Student: The target is a CdaR GGDEF-like domain-containing protein from Dictyobacter, possibly just one domain of it: MREQLVKLEDVNADLLELVRTSVEMSLASIEGDEDLIPVLNIKTTMIVLQADSLDEARQAVQNVLDSSSVEHGVLLYNDYATIEGGLRARALLAEAYERDKDMCLRFAQYYRPSKRAGFLNRAQPLERIGELIFMPACSNDCA

The starting design is a 63-residue minibinder: QKPPVRFLIKPLGSKISDPGVPIDYTSSIKHIDINNDKEELTLEVTIDGKTKNYDLNDPDSAQ

Modelled complex:
Amino acid sequence: MREQLVKLEDVNADLLELVRTSVEMSLASIEGDEDLIPVLNIKTTMIVLQADSLDEARQAVQNVLDSSSVEHGVLLYNDYATIEGGLRARALLAEAYERDKDMCLRFAQYYRPSKRAGFLNRAQPLERIGELIFMPACSNDCA
Amino acid sequence: QKPPVRFLIKPLGSKISDPGVPIDYTSSIKHIDINNDKEELTLEVTIDGKTKNYDLNDPDSAQ
């Protein structure tokens, strides 16, 4: 059962800024087609979550948020995604959490990985595909 | 036997490859805060009711 549709304009401004800043920083740190080790950003702290699976990382995030005085947190990781037209791409995923609220707001930034220079190719920087997507409750897919 | 999640804690904006304070995760973590005041960067962590402080500018910070 769907809880409530949350509009982007209703998201806490400090949390949204943390999401935007976190996405920018993570995209700047990704090289090539590498997998990003999941990170949790809280206030002025970055926690790299070295776990065997994303589920374990999420559980650790929940425990930190449940047992601390942290107001906001953003969990970031990347994955493969299928975008419009069936094209495979990369997605940076951000899960935004707010203390004492039982909600997780999901954001996605599709991108093309950077490429190193080759024989006939110049190096290409990481390139965003479209805008940051807010995915509250209308879709569970990484679209 | 399943290994614990290991936290590597560093200032926001760090690269993944930058050094950080390693902490083995436990369900008892109650407080994580970084004090970025007066050019001093310290991490305060409370685990099992005990508070520890780490200097994020010192790679040998208390373990």
């Amino acid at each position: 059962m769907r809880e409530q549709l949350v509009k982007l304009e209703d998201v806490n401004a400090d949390l949204l800024e943390l999401v935007r800043t976190s996405v920018e920083m993570s995209l700047a740190s990704i090289e090539g087609d590498e997998d990003l080790i999941p990170v949790l950003n809280i206030k002025t702290t970055m926690i790299v979550l070295q776990a065997d699976s994303l589920d374990e990382a999420r559980q650790a995030v929940q425990n930190v948020l449940d047992s601390s005085s942290v107001e906001h947190g953003v969990l970031l990781y990347n994955d493969y995604a299928t975008i419009e037209g069936g094209l495979r791409a990369r997605a940076l995923l951000a899960e935004a959490y707010e203390r004492d609220k039982d909600m997780c707001l999901r954001f996605a930034q599709y991108y093309r990985p950077s490429k190193r220079a080759g024989f006939l190719n110049r190096a290409q920087p990481l390139e965003r595909i479209g805008e940051l997507i807010f995915m509250p409750a209308c879709s569970n897919d990484c679209a | 036997q399943k290994p614990p999640v290991r936290f590597l804690i560093k200032p926001l904006g760090s690269k993944i490859s930058d050094p950080g304070v390693p902490i083995d995760y436990t369900s008892s973590i109650k407080h994580i805060d970084i004090n970025n005041d007066k050019e001093e960067l310290t991490l305060e962590v409370t685990i099992d009711g005990k508070t520890k402080n780490y200097d994020l500018n010192d790679p040998d910070s208390a373990q």

How does it sit?

Tutor: All structures and binding changes here are computed predictions, not observations. The binder's first strand pairs with a target strand, with R6, L8 and K10 making backbone hydrogen bonds to target Q50, V48 and M46. Binder L12 continues that pattern at target T44, while binder F7 and Y25 reach a neighboring target helix.

Student: The first candidate has R6→L and P11→A. R6 pairs with target Q50, and P11 only grazes target T44 and M46. What happens?

Tutor: It is predicted to bind far worse, with no reliable placement on the target. Either replacement could be responsible, and the starting design remains the current lead.

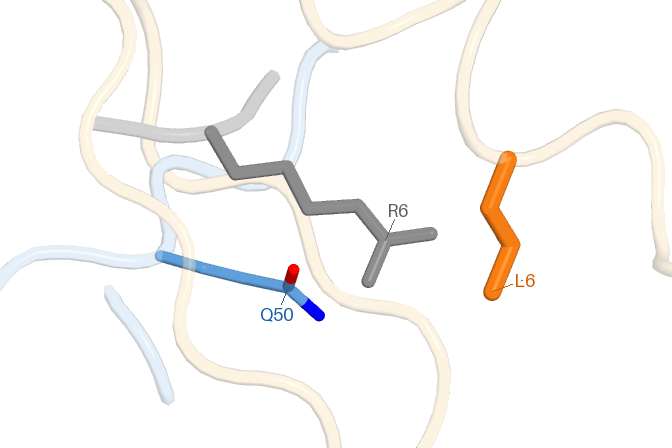
R6→L overlaid on the earlier pose near target Q50, with the old side chain gray, the new orange and target residues blue. Throughout, dashed lines are the polar contacts of just the one model drawn; only those that persist from model to model count as bonds in the text.

Student: What about F7→L, L8→I and D33→E? F7 touches target I47, L49, A60 and V64, L8 pairs with target V48, and D33 forms a salt bridge with target K43.

Tutor: This candidate is predicted to bind better and becomes the current lead. L7 keeps only target I47, I8 adds packing against target V48 and Q50, and E33 hydrogen-bonds to target S69. Binder I32 gains a backbone bond to target S67, while binder Y25 loses its bond to target N63. Isoleucine branches close to the backbone and suits strands, which may help, but its contribution isn't isolated.

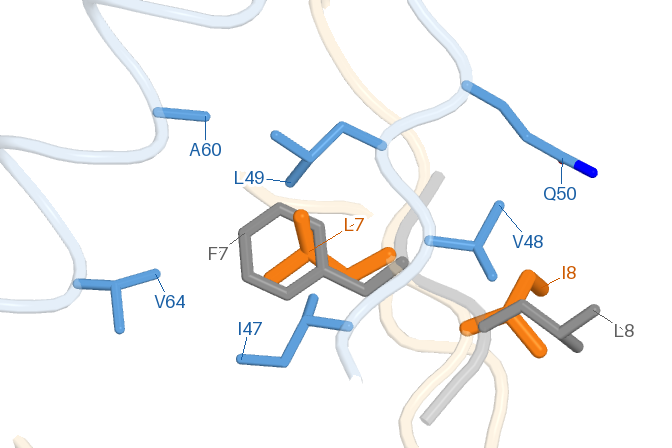
F7→L and L8→I beside target I47, V48, Q50 and V64.

Student: Next come L7→I and K10→T. L7 rests against target I47, and K10 both pairs with and leans on target M46.

Tutor: The pair is predicted to bind worse. I7 still meets target I47, and T10 trades packing for another hydrogen bond to target M46's backbone. Binder V5 loses target L49, E56 and A60, so loosening at that end may be the cost.

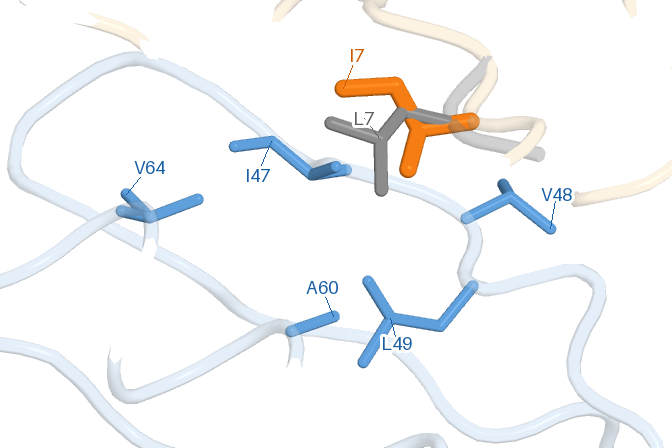
L7→I among target I47, L49, A60 and V64.

Student: And P11→Q with L41→T? Both old residues only brush target T44 and T45, with P11 also near M46.

Tutor: That candidate is predicted to bind far worse, and no dependable complex emerges. Such faint contacts don't explain it, though either residue might support the binder's own shape.

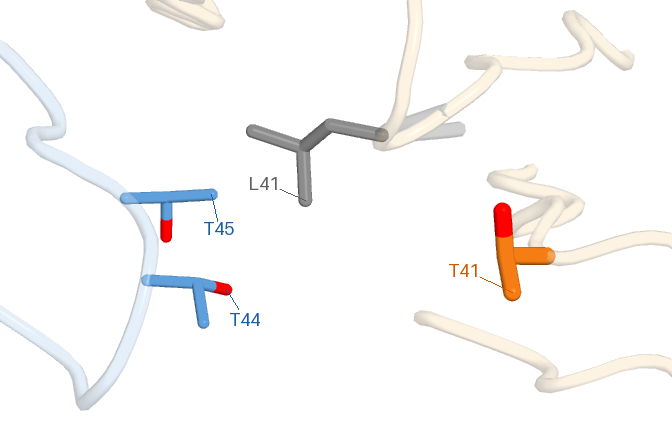
L41→T overlaid on the earlier pose near target T44 and T45.

Student: How about K10→R, P11→R and G13→N? K10 lies against target M46, P11 skims target T44 through M46, and G13 skims target M25.

Tutor: Together they are predicted to bind worse. R10 keeps the backbone bond but loses the packing on target M46, while R11 and N13 stay peripheral. Losing that packing, or proline's rigidity, may outweigh binder Y25's renewed contacts with target A60 and N63.

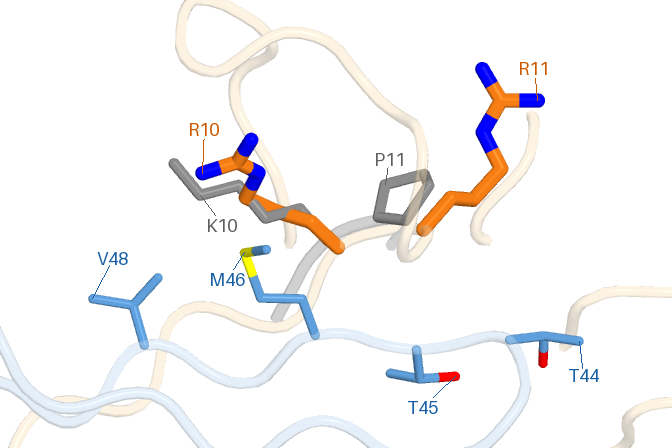
K10→R and P11→R beside target T44, T45, M46 and V48.

Student: Take I8→M with P11→L. I8 covers target V48 and Q50, and P11 makes its usual glancing contacts.

Tutor: This one is predicted to bind far worse, without a trustworthy pose. Flexible methionine may brace the strand less well, or the missing proline may matter.

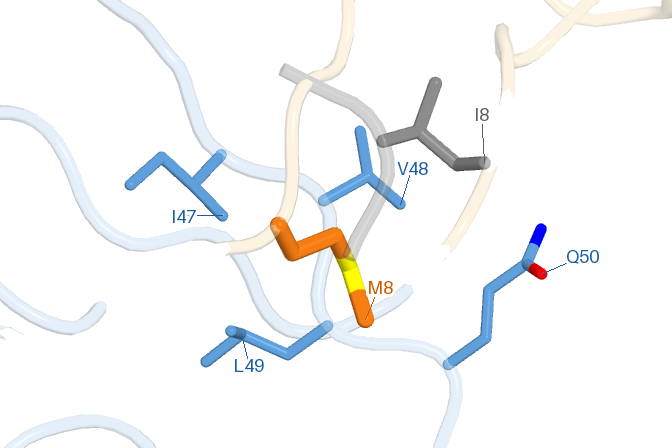
I8→M overlaid on the earlier pose along target I47 through Q50.

Student: What of P11→T and L12→M? P11 hardly engages, whereas L12 nestles among target M25, N41, T44 and T45.

Tutor: Again the candidate is predicted to bind far worse, its placement uncertain. Every candidate lacking P11 has fallen behind, suggesting that proline's ring shapes the strand's end, though it was never replaced alone.

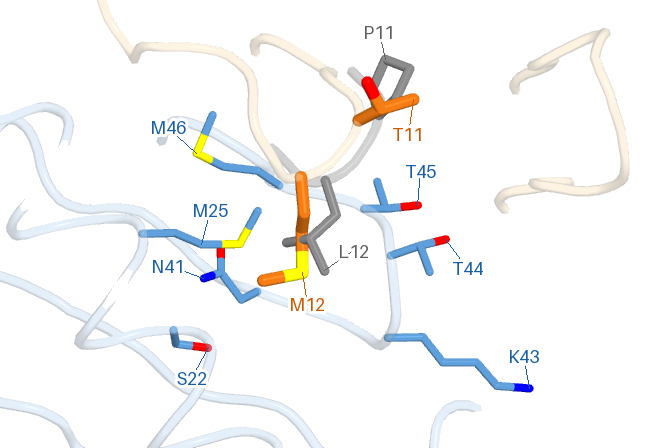
L12→M and P11→T near target M25, N41, T44 and T45.

Student: Now R6→I and N36→L. R6 pairs with and lies against target Q50, and N36 touches target T44.

Tutor: The result is predicted to bind far better, making it the current lead. I6 keeps just the backbone bond. L36 makes a backbone hydrogen bond to target T44 and contacts T45, while binder K38 settles against target T44. Isoleucine may steady the strand and leucine may suit threonine's methyl group, but the credit can't be divided.

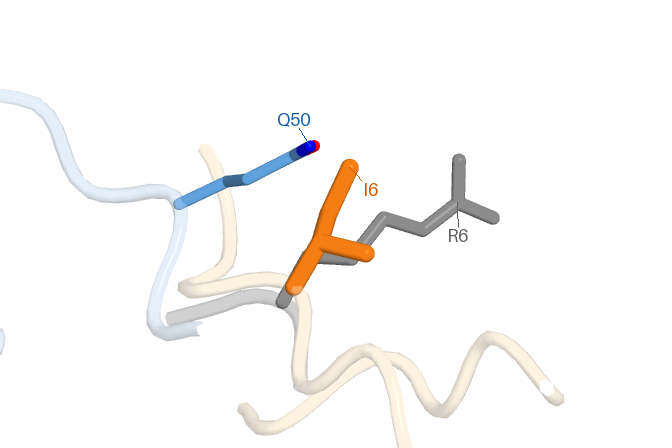
R6→I beside target Q50.

Student: Then L12→F with Y25→R? L12 occupies its site by target M25. Y25 touches target A60 and N63 and, in this lead, hydrogen-bonds to the latter.

Tutor: It is predicted to bind worse. F12 adds target T21 and S22 but loses T45, and R25 holds no lasting contact. Removing tyrosine's ring from the helix is a plausible cause, though phenylalanine's bulk could contribute.

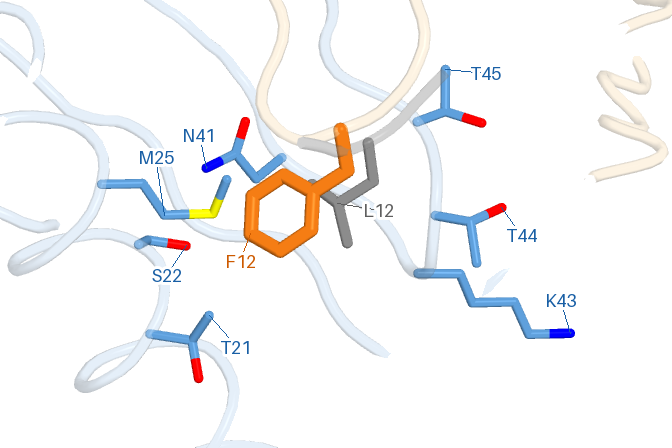
L12→F among target T21, S22, M25, N41 and T44.

Student: Consider I6→V, S14→G and K38→R. I6 pairs with target Q50, S14 grazes target M46, and K38 touches target T44.

Tutor: Predicted binding is about the same, so the current lead stays. Each new residue keeps its predecessor's contacts. Valine preserves the branching and arginine the charge, which may explain the tolerance.

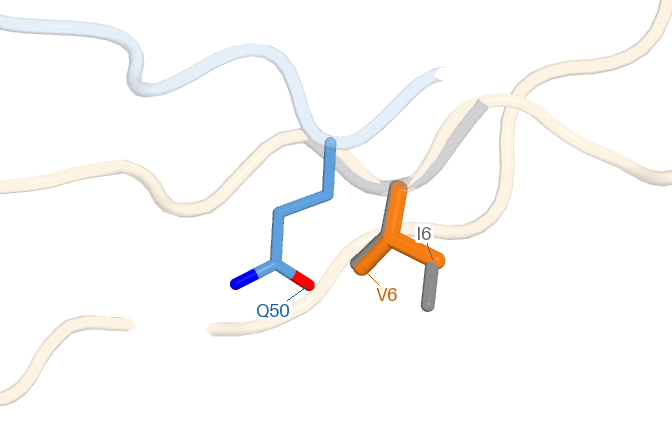
I6→V beside target Q50.

Student: What about L7→F and I16→D? L7 meets target I47, and I16 reaches from a loop to target L36 and M46.

Tutor: This candidate is predicted to bind about as well, and isn't kept. F7 regains target L49, A60 and V64, while charged D16 leaves the hydrophobic patch and only brushes target S29. A gain and a loss may cancel, so phenylalanine wasn't necessarily a weakness at the start.

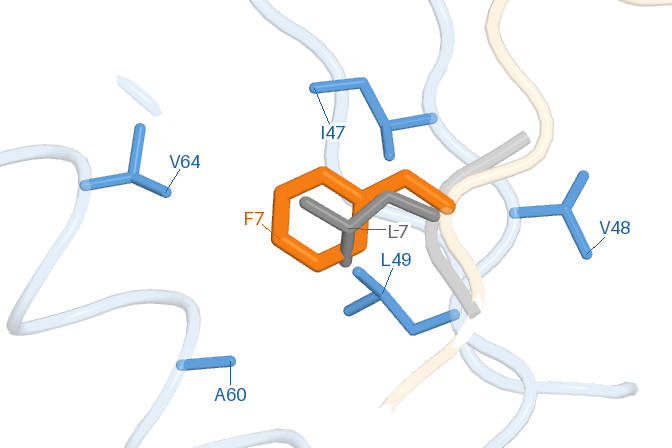
L7→F among target I47, L49, A60 and V64.

Student: And I8→A with I32→V? I8 covers target V48 and Q50. I32 touches target V64 and has a backbone hydrogen bond to target S67.

Tutor: With those, the design is predicted to bind far worse, and its position is unresolved. Both replacements remove hydrophobic bulk, and alanine favors strands less, so either could undermine the interface.

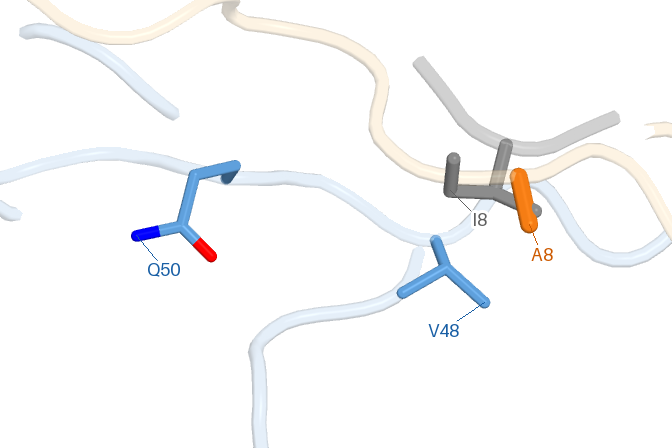
I8→A beside target V48 and Q50.

Student: Next are P4→Y and K10→M. P4 skims target Q50, and K10 lies along target M46.

Tutor: Predicted binding is essentially unchanged, and the current lead stands. Y4 remains peripheral, while M10 keeps target M46 and adds V48. Methionine may stand in for lysine's long hydrocarbon stem, suggesting the charge is dispensable.

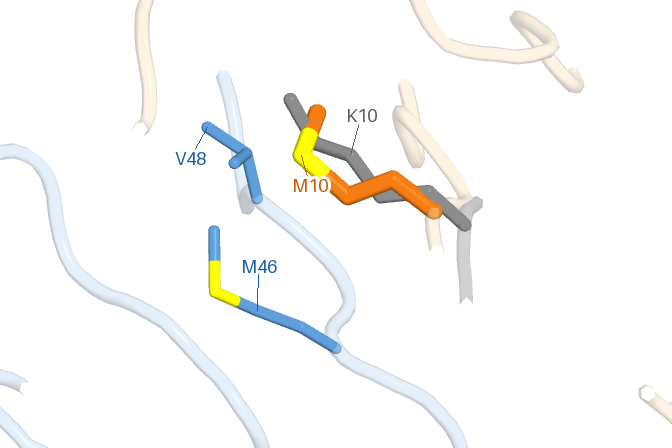
K10→M beside target M46 and V48.

Student: How do V5→I and N35→D fare? V5 touches target A51, E56 and A60, and N35 has no persistent target contact.

Tutor: The candidate is predicted to bind better and takes over as the current lead. I5 keeps target A51 and E56, and D35 stays uninvolved. The gains lie elsewhere: binder I29 forms a backbone bond to target N63, and binder I32 and I34 add packing against target N63 and V64, respectively. The binder may sit more snugly along the helix, through either replacement.

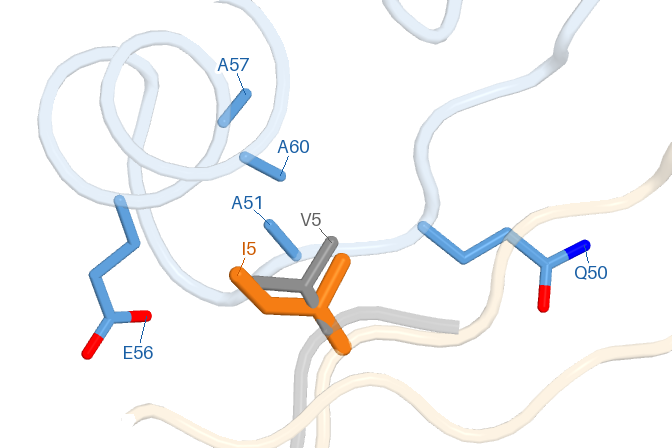
V5→I near target A51, E56 and A60.

Student: Suppose I5→V comes with I16→P. I5 touches target A51 and E56, and I16 now spans target S29, L36, V39 and M46.

Tutor: That is predicted to bind worse. V5 recovers target A60, but P16 retains only target S29, and binder I29 loses its bond to target N63. Uncovering the hydrophobic patch probably hurts, as may the return to valine.

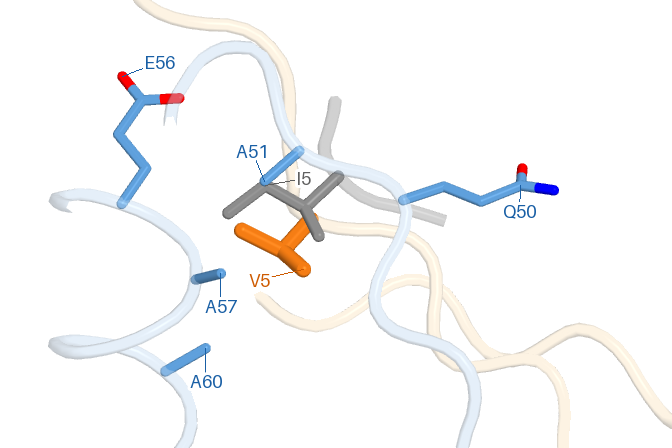
I5→V near target A51, E56 and A60.

Student: And L12→M with I32→V? L12 sits among target M25, N41, T44 and T45, while I32 rests on target N63 and V64 and bonds to S67.

Tutor: This pairing is predicted to bind far worse. M12 keeps those neighbors and adds target L18. V32 has a backbone bond to target S67 but loses its packing, and binder I34 loses target V64 too. A weaker hold on the helix seems likely, although both replacements also appeared in earlier large setbacks.

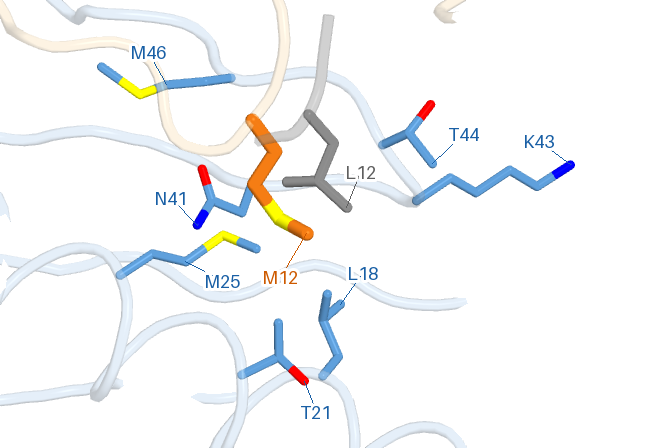
L12→M among target L18, M25, N41 and T44.

Student: Which design comes out best overall?

Tutor: The one carrying V5→I, R6→I, F7→L, L8→I, D33→E, N35→D and N36→L: QKPPIILIIKPLGSKISDPGVPIDYTSSIKHIEIDLDKEELTLEVTIDGKTKNYDLNDPDSAQ

It is predicted to bind far better than the start, with a confidently modelled interface.

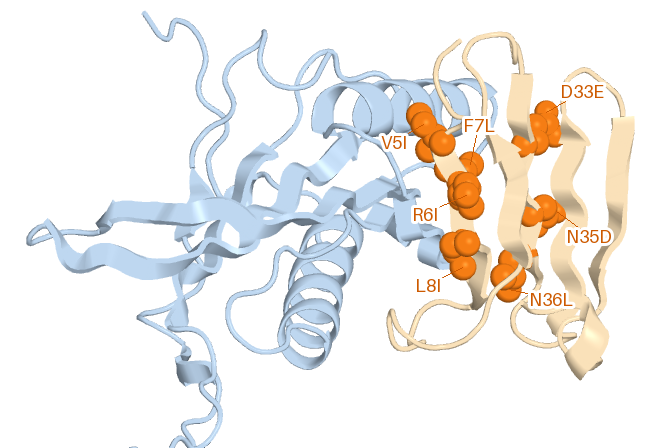
The final complex, with the target pale blue, the binder pale orange and side chains that differ from the start as orange spheres.

Student: So what does this target want from a binder?

Tutor: The predictions favor a strand that pairs with target M46, V48 and Q50, carrying branched hydrophobic residues at binder positions 5, 6 and 8. Binder position 7 accepts leucine or phenylalanine, and position 10 suits a long, unbranched lysine or methionine. Proline at 11 and leucine at 12 are favored where that strand ends.

Around it, they favor binder I16 on the hydrophobic patch at target L36, V39 and M46, binder L36 beside target T45, and binder Y25, I32 and I34 against the target helix around N63 and V64. They argue against replacing binder P11 or L12, shrinking positions 8 or 32, or giving up the packing at 16 or 25. Since replacements always came in groups, each of these preferences is an inference.